Q: What is the target?

A: It is a UspA domain-containing protein from Frondihabitans sp. PAMC 28766.

Q: The target sequence is MTYHTAPSRPDATATPVGAIVVGYDTSASSLAAVRRGISLATDLHRDLRVVLAWTMPVSFSGFPFTSWSPQEDAQQMLAHLAGMLFPQGAPAFFSAVSVEGEAARVLINESKGAEMLLVGSRGHGGFAGLLLGSVSSACAEHAMCPVLIMRASVDEPQGVAHPLLVEAAR

The starting minibinder, 70 residues long, is MISIYIEKKGDRLYITISDEGEDFIFVPKENEKGKIEEIPRKVLRLVLKKTPKSVKVEKDGKDVFELEEE

Predicted structure:
């Protein structure tokens, strides 16, 4: 049986029940969001649910889409994440799931009943000078719970090339 | 030092919190009557696991107050 303790409450009106939900897309900012989510879930005695949205790509440049599985790729990415975060095994409060659909829609839906939704400020397609990407902006506007948005600068030297610069420069 | 910048975009408050080169944006759910001072400090304790030494708060580009460590 998994141990579950009551959440810490500074006042009686601040006791919502729900998981900490984190959007993950392998970007540095989404990884920062996952790490923050682990800390929050631990402190609040809440479950942590990491969500990776995936879609079936349209055939591009002749690649046969029947020889590739984005669902299996998503599951492999989550397995890699869990192994990196918890080399000795993931704790009972941690779960990671892949969900088919556009990232913003998936995450907004997952925010229903959640204690908090964490997302990176930008995924793989953003420039460092912008506050929010399209996914994080949509979550901030439409999520059904409070949103915490993590910037990509947690693990890089200050004032050096931004980790998303390669994506923007291409 | 912790800096807090508060901006309203549409119907939502966007609270940017800067700590030692690490930035967060907290967007509370639509509130009935939230107090900004309470929200930033609670978020800092929950998110950063820190008791802040001092907090500088800006609103609309103007310094509002510097709060001392508890």
């Amino acid at each position: 049986m998994t141990y579950h303790t009551a959440p810490s409450r500074p006042d009686a009106t601040a006791t919502p029940v729900g998981a900490i939900v984190v959007g993950y897309d392998t970007s540095a900012s989404s990884l920062a969001a996952v790490r923050r989510g682990i800390s929050l879930a631990t402190d609040l005695h809440r479950d942590l649910r990491v969500v990776l949205a995936w879609t079936m790509p349209v055939s591009f440049s002749g690649f046969p889409f029947t020889s590739w599985s984005p669902q299996e790729d998503a599951q492999q990415m989550l397995a890699h994440l869990a192994g990196m975060l918890f080399p000795q095994g993931a704790p009972a409060f941690f779960s990671a799931v892949s969900v088919e659909g556009e990232a913003a829609r998936v995450l907004i839906n997952e925010s229903k009943g959640a204690e908090m939704l964490l997302v990176g400020s930008r995924g793989h397609g953003g420039f460092a000078g912008l506050l929010l990407g399209s996914v994080s902006s949509a979550c901030a506007e439409h999520a059904m719970c409070p949103v915490l948005i993590m910037r990509a600068s947690v693990d890089e030297p200050q004032g050096v090339a931004h980790p998303l610069l390669v994506e923007a420069a291409r | 030092m912790i800096s807090i910048y508060i901006e309203k975009k549409g119907d939502r408050l966007y609270i940017t919190i800067s700590d030692e080169g690490e930035d967060f944006i907290f967007v509370p759910k639509e509130n009935e009557k939230g107090k900004i001072e309470e929200i930033p400090r609670k978020v800092l304790r929950l998110v950063l696991k820190k008791t802040p030494k001092s907090v500088k708060v800006e609103k609309d580009g103007k310094d509002v107050f510097e709060l001392e460590e508890e």

Where do they meet?

A: The binder's third strand pairs with the target's strand at Val147 and Ile149. Nonpolar target residues such as Pro146, Leu148 and Met150 lie alongside, with charged Arg36, Asp43 and Arg151 around them. All structures and binding outcomes here are computed predictions, not measurements.

Q: With the start as the working design, is V27T+K49P a gain, a loss or neutral for binding?

A: A large predicted loss. Binder Val27 hydrogen-bonds through its backbone to target Val147 and touches Ala140, while binder Lys49 forms a salt bridge with target Asp43. The variant has no reliable placement. Threonine brings a hydroxyl to a nonpolar contact and proline removes the charge, so either could be responsible.

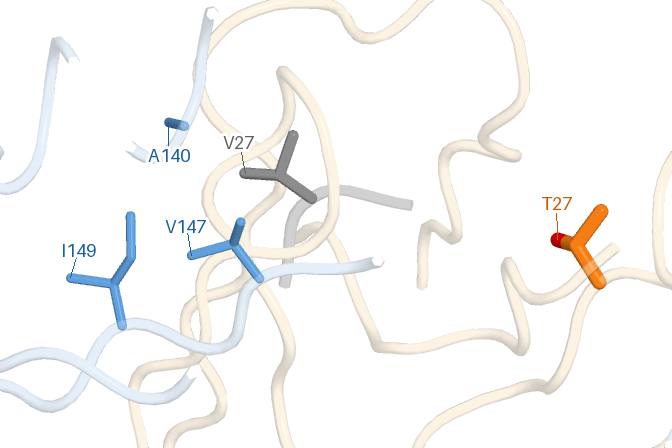
V27T is overlaid on the earlier pose near target Ala140, Val147 and Ile149, with the old side chain gray, the new one orange and target residues blue. In every panel, a dashed line is a polar contact in that particular model; the text follows the consensus of the predictions, so the two can differ.

Q: How would binding shift with D23L+F24L+L48Y?

A: It would likely weaken. Binder Asp23 pairs with target Arg151, Phe24 lies against target Arg36 and Met150, and Leu48 only grazes that arginine. The new arrangement is uncertain, but the leucines give up a charge and a broad ring, both plausibly useful.

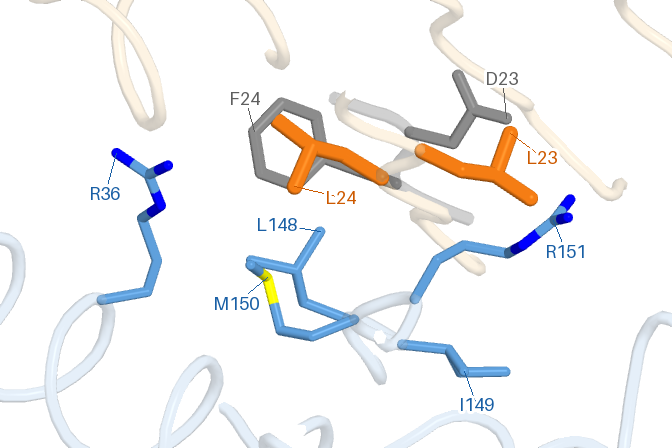
D23L+F24L is overlaid on the earlier pose near target Arg36, Met150 and Arg151.

Q: Would G21L+F24N make the complex more or less stable?

A: Much less stable, by prediction, with no dependable pose. Binder Gly21 has no lasting target contact, though its loop may need glycine's flexibility. Asparagine is small and polar, probably a poor substitute for Phe24 against target Met150.

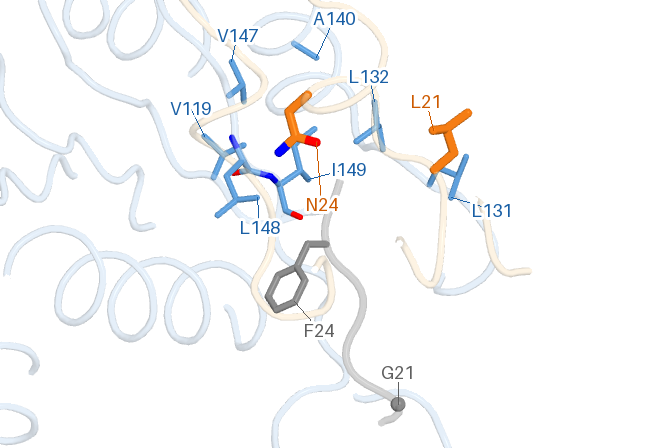
G21L+F24N is overlaid on the earlier pose near target Val147, Leu148 and Ile149.

Q: Claim: Y14A+E22D binds better than the working design. Agree or disagree?

A: Disagree; it is predicted to bind worse. Alanine loses the contact that Tyr14, on the binder's second strand, makes with target Ala140. Binder Glu22 forms a salt bridge with target Arg36, which the shorter aspartate merely brushes, suggesting that reach matters as well as charge. The binder also shifts, loosening its contacts elsewhere with target Arg36 and Asp43.

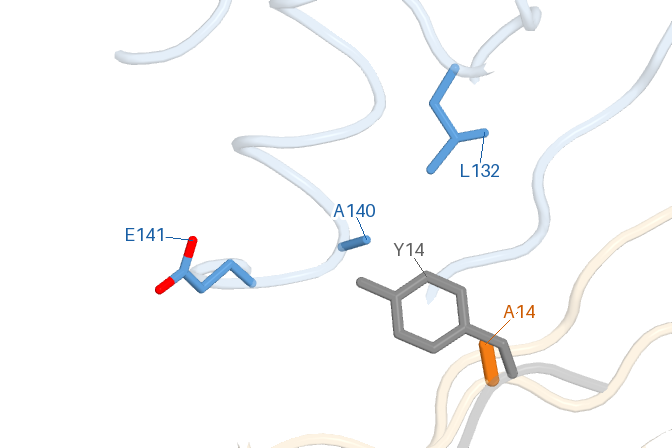
Y14A is shown with target Leu132, Ala140 and Glu141.

Q: After R12L+D23F+L48F, does the binder attach better?

A: No, it is expected to attach far less well, and its position is unresolved. Leucine cannot reproduce the hydrogen bond from binder Arg12 to the backbone of target Glu141, nor can phenylalanine replace Asp23's salt bridge with target Arg151. The part played by L48F is unclear.

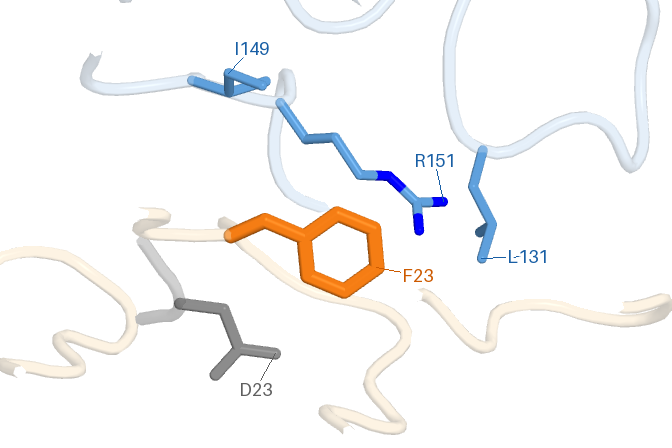
D23F is shown with target Leu131, Ile149 and Arg151.

Q: Does I25M+V27L+L46G help or hurt?

A: It hurts badly in the prediction, leaving no credible pose. Binder Ile25 and Val27 pair with target Ile149 and Val147. Both branch close to the backbone, which favors a strand, and their replacements do not. Glycine also removes binder Leu46's contact with target Leu44 and may loosen the binder's helix.

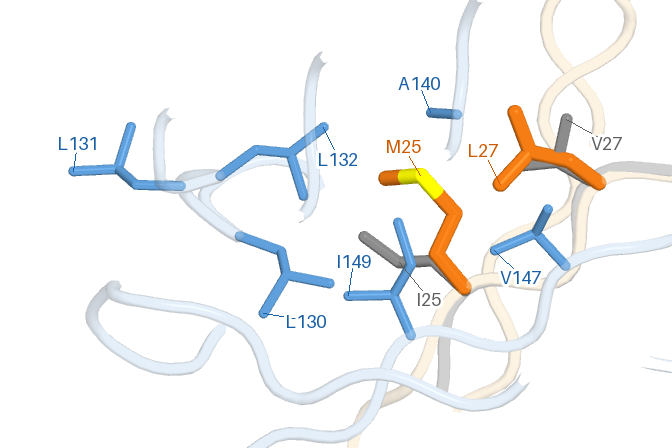
I25M+V27L is shown with target Ala140, Val147 and Ile149.

Q: Is E22T+I25Q+K49S a gain, a loss or neutral?

A: A large computed loss, with no trustworthy placement. Threonine and serine cannot form the salt bridges to target Arg36 and Asp43, and glutamine puts a polar group where binder Ile25 meets target Ile149. Any of these could contribute.

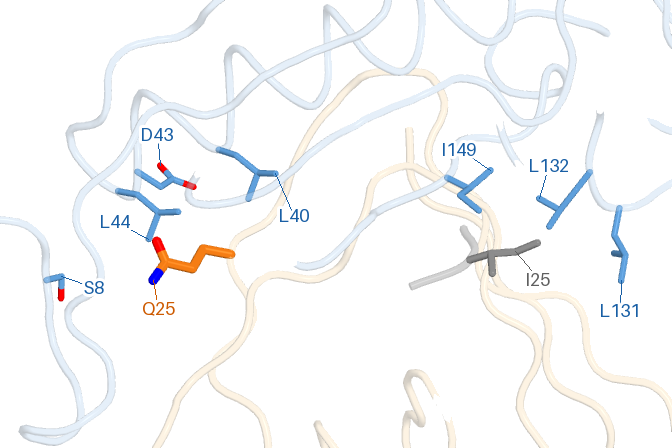
I25Q is overlaid on the earlier pose near target Leu131, Leu132 and Ile149.

Q: What would R12Y+F26Q do to binding?

A: It would probably weaken sharply. Binder Phe26 rests against target Pro146 and Leu148, a nonpolar surface that should suit a ring better than glutamine. Tyrosine replaces the arginine that bonds to target Glu141's backbone. No clear pose emerges to distinguish the effects.

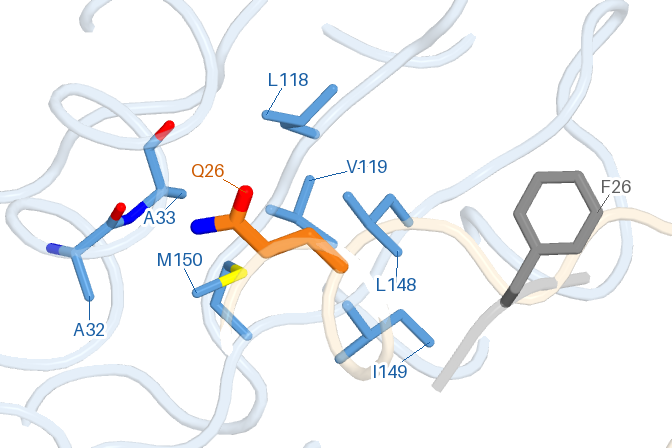
F26Q is overlaid on the earlier pose near target Leu148, Ile149 and Met150.

Q: With Y14F+I25Y, is the complex more or less stable?

A: Far less stable, as modelled, and the binder has no settled position. Binder Tyr14, beside target Ala140, loses only its hydroxyl, whereas Ile25, against target Ile149, becomes a bulky ring. The latter looks more disruptive, but that is an inference.

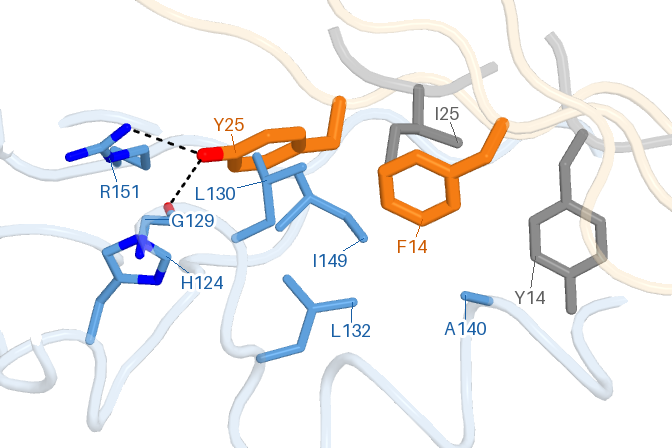
Y14F+I25Y is shown with target Leu132, Ala140 and Ile149.

Q: Suppose I claim that G21T+I25F is the better binder. Do you agree?

A: No; predicted binding is much worse, again without a reliable pose. A ring may fit less well than binder Ile25 beside target Ile149, even without a hydroxyl. Threonine could also strain the binder's loop at Gly21.

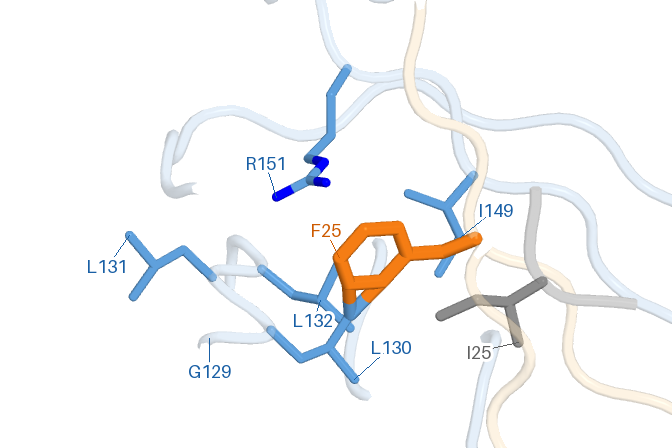
I25F is shown with target Leu130, Leu132 and Ile149.

Q: Does E22D+F26G+L48M improve attachment?

A: No, predicted attachment is far poorer, and the pose is uncertain. Glycine removes the ring covering target Pro146 and Leu148, and aspartate shortens the reach toward target Arg36. Binder Leu48 has little contact to lose, though methionine's effect is not isolated.

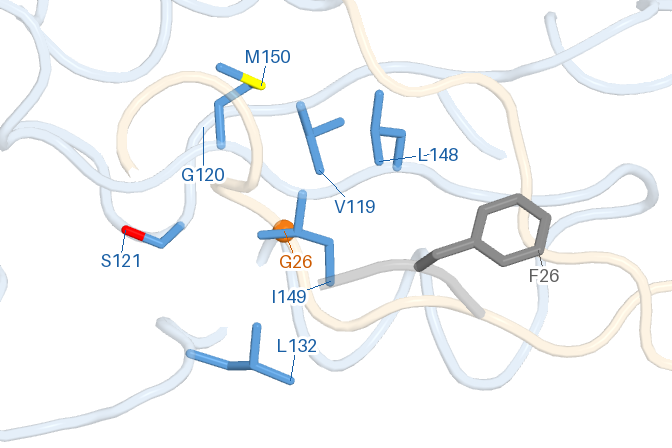
F26G is overlaid on the earlier pose near target Leu148, Ile149 and Met150.

Q: Does I25W+P28V help or hurt?

A: It hurts predicted binding. Binder Trp25 keeps isoleucine's contacts with target Ile149 and also reaches Leu130 and Arg151. Binder Val28 meets target Pro146 more fully than the loop's proline does. But the binder shifts, and losses include the Glu22 salt bridge to target Arg36. Local gains apparently fail to offset the rearrangement.

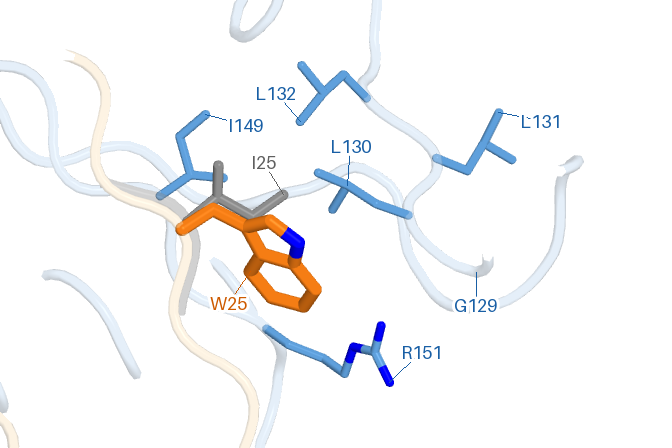
I25W is shown with target Leu130, Ile149 and Arg151.

Q: Is F26Y+L46M a gain, a loss or neutral?

A: A predicted gain. Binder Tyr26 preserves the ring against target Pro146 and Leu148. In the binder's helix, Met46 contacts target Met116, whereas leucine touches target Leu44. Flexible methionine may fit this nonpolar patch better, though neither replacement can be credited alone. Both carry forward into the working design.

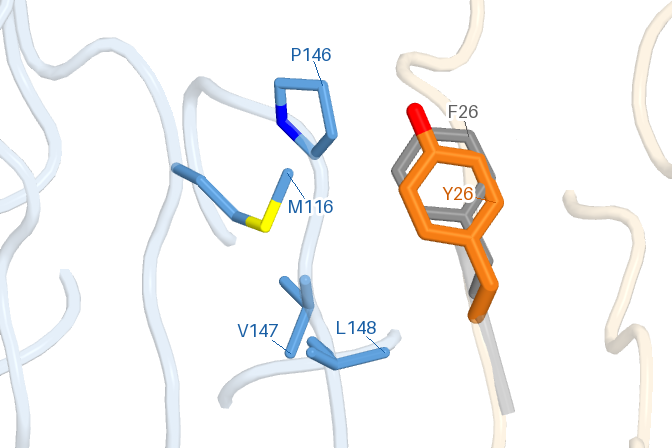
F26Y is shown with target Met116, Pro146 and Leu148.

Q: How would binding shift with R12K+V27Y+V47F?

A: It would likely weaken greatly, with no dependable placement. Binder Arg12 now hydrogen-bonds to the backbone of target Ala140, Glu141 and Ala143, a network lysine is less equipped to sustain. The rings may crowd spots where binder Val27 meets target Ala140 and binder Val47 meets target Arg36 and Leu148.

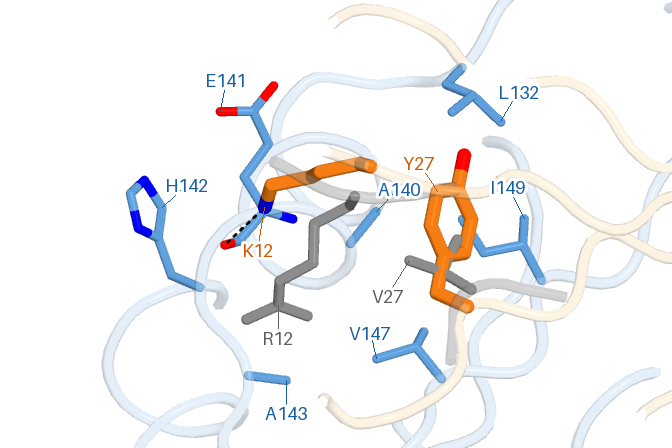
R12K+V27Y is shown with target Ala140, Glu141, Ala143 and Val147.

Q: Would D23L+F24L, this time without L48Y, make the complex more or less stable?

A: Less stable, by prediction. Binder Leu23 loses aspartate's salt bridge and backbone bond to target Arg151, pairing with target Ile149 instead and displacing binder Ile25. Binder Leu24 keeps phenylalanine's contact with target Leu148 but loses Met150. The strand appears to slip out of register.

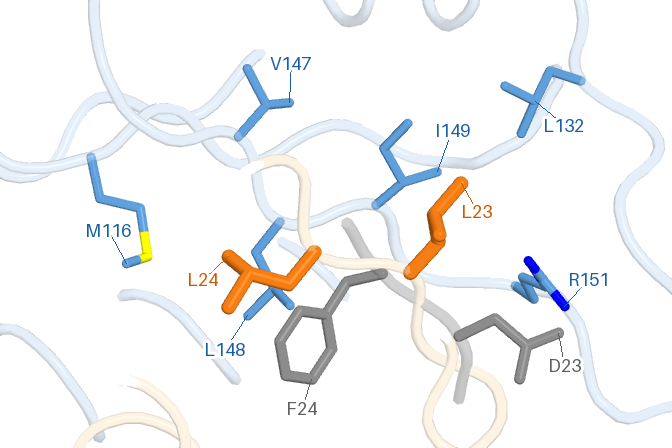
D23L+F24L is shown near target Leu148, Ile149 and Arg151, with the old binder overlaid on the new pose.

Q: Claim: S3F+T16D+P40V binds better than the working design. Agree or disagree?

A: Agree, it is predicted to bind better, although the contacts do not explain why. None of the original residues steadily touches the target. Of the new ones, only binder Asp16, on the second strand, grazes it, at target Leu130. Binder Lys49 even loses some contact with target Asp43. Phe3 in the binder's first strand or Val40 in its helix might steady the fold. All three join the working design.

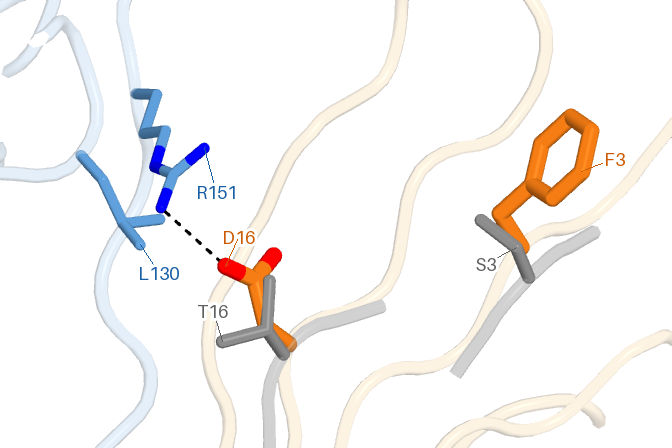
S3F+T16D is shown with target Leu130 and Arg151.

Q: After I25L+E58Y, does the binder attach better?

A: No, it is expected to attach less well. Binder Leu25 retains the contacts with target Ile149 and adds Leu132, and binder Lys49 regains its fuller contact with target Asp43. However, binder Arg12 loses its bond to target Glu141's backbone, which may matter more. Binder position 58 has no lasting target contact before or after, so any effect there is probably indirect.

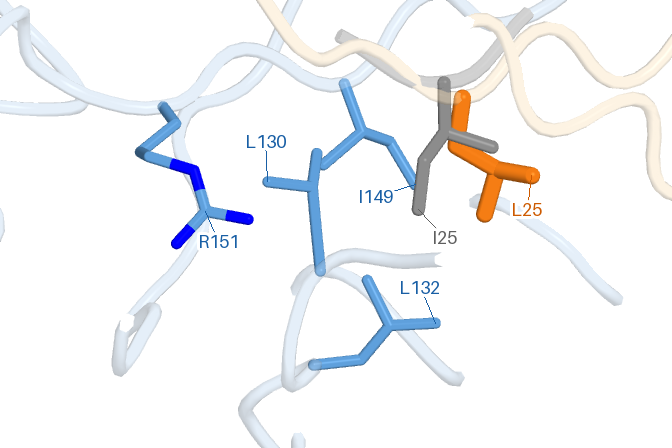
I25L is shown with target Leu130, Leu132 and Ile149.

Q: Which design is best overall?

A: The one carrying S3F+T16D+F26Y+P40V+L46M. It is predicted to bind far better than the start, with a confidently modelled interface.

Its sequence is MIFIYIEKKGDRLYIDISDEGEDFIYVPKENEKGKIEEIVRKVLRMVLKKTPKSVKVEKDGKDVFELEEE

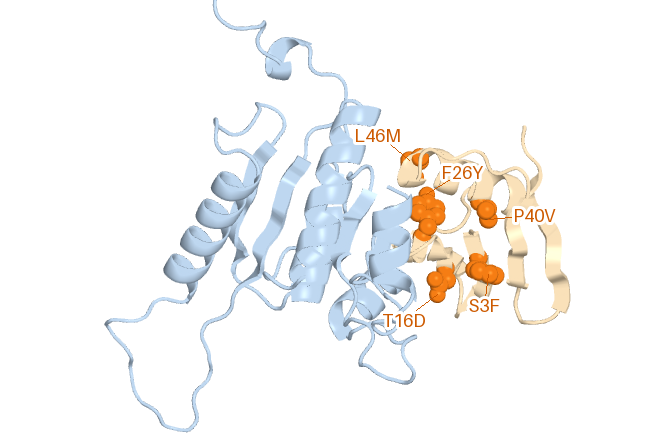
The whole final complex has the target in pale blue, the binder in pale orange and side chains that differ from the start as orange spheres.

Q: What does this target want from a binder?

A: The predictions favor a strand held in register, with binder Asp23, Ile25 and Val27 bonding through their backbones to target Arg151, Ile149 and Val147. They favor compact, branched side chains at binder positions 25 and 27, and rings at 24 and 26 over target Pro146, Leu148 and Met150. From the binder's helix, Met46 and Val47 add nonpolar contacts with target Met116 and Leu148, while binder Tyr14 covers target Leu132 and Ala140.

Around this core, they favor binder Arg12 bonding to the target's backbone near Glu141, with binder Glu22 and Lys49 forming salt bridges to target Arg36 and Asp43.

Because replacements come in groups, each preference is an inference. Still, the predictions argue against removing those charges, dropping the rings, or putting bulky or polar side chains at binder positions 25 and 27, even when a replacement adds local contacts.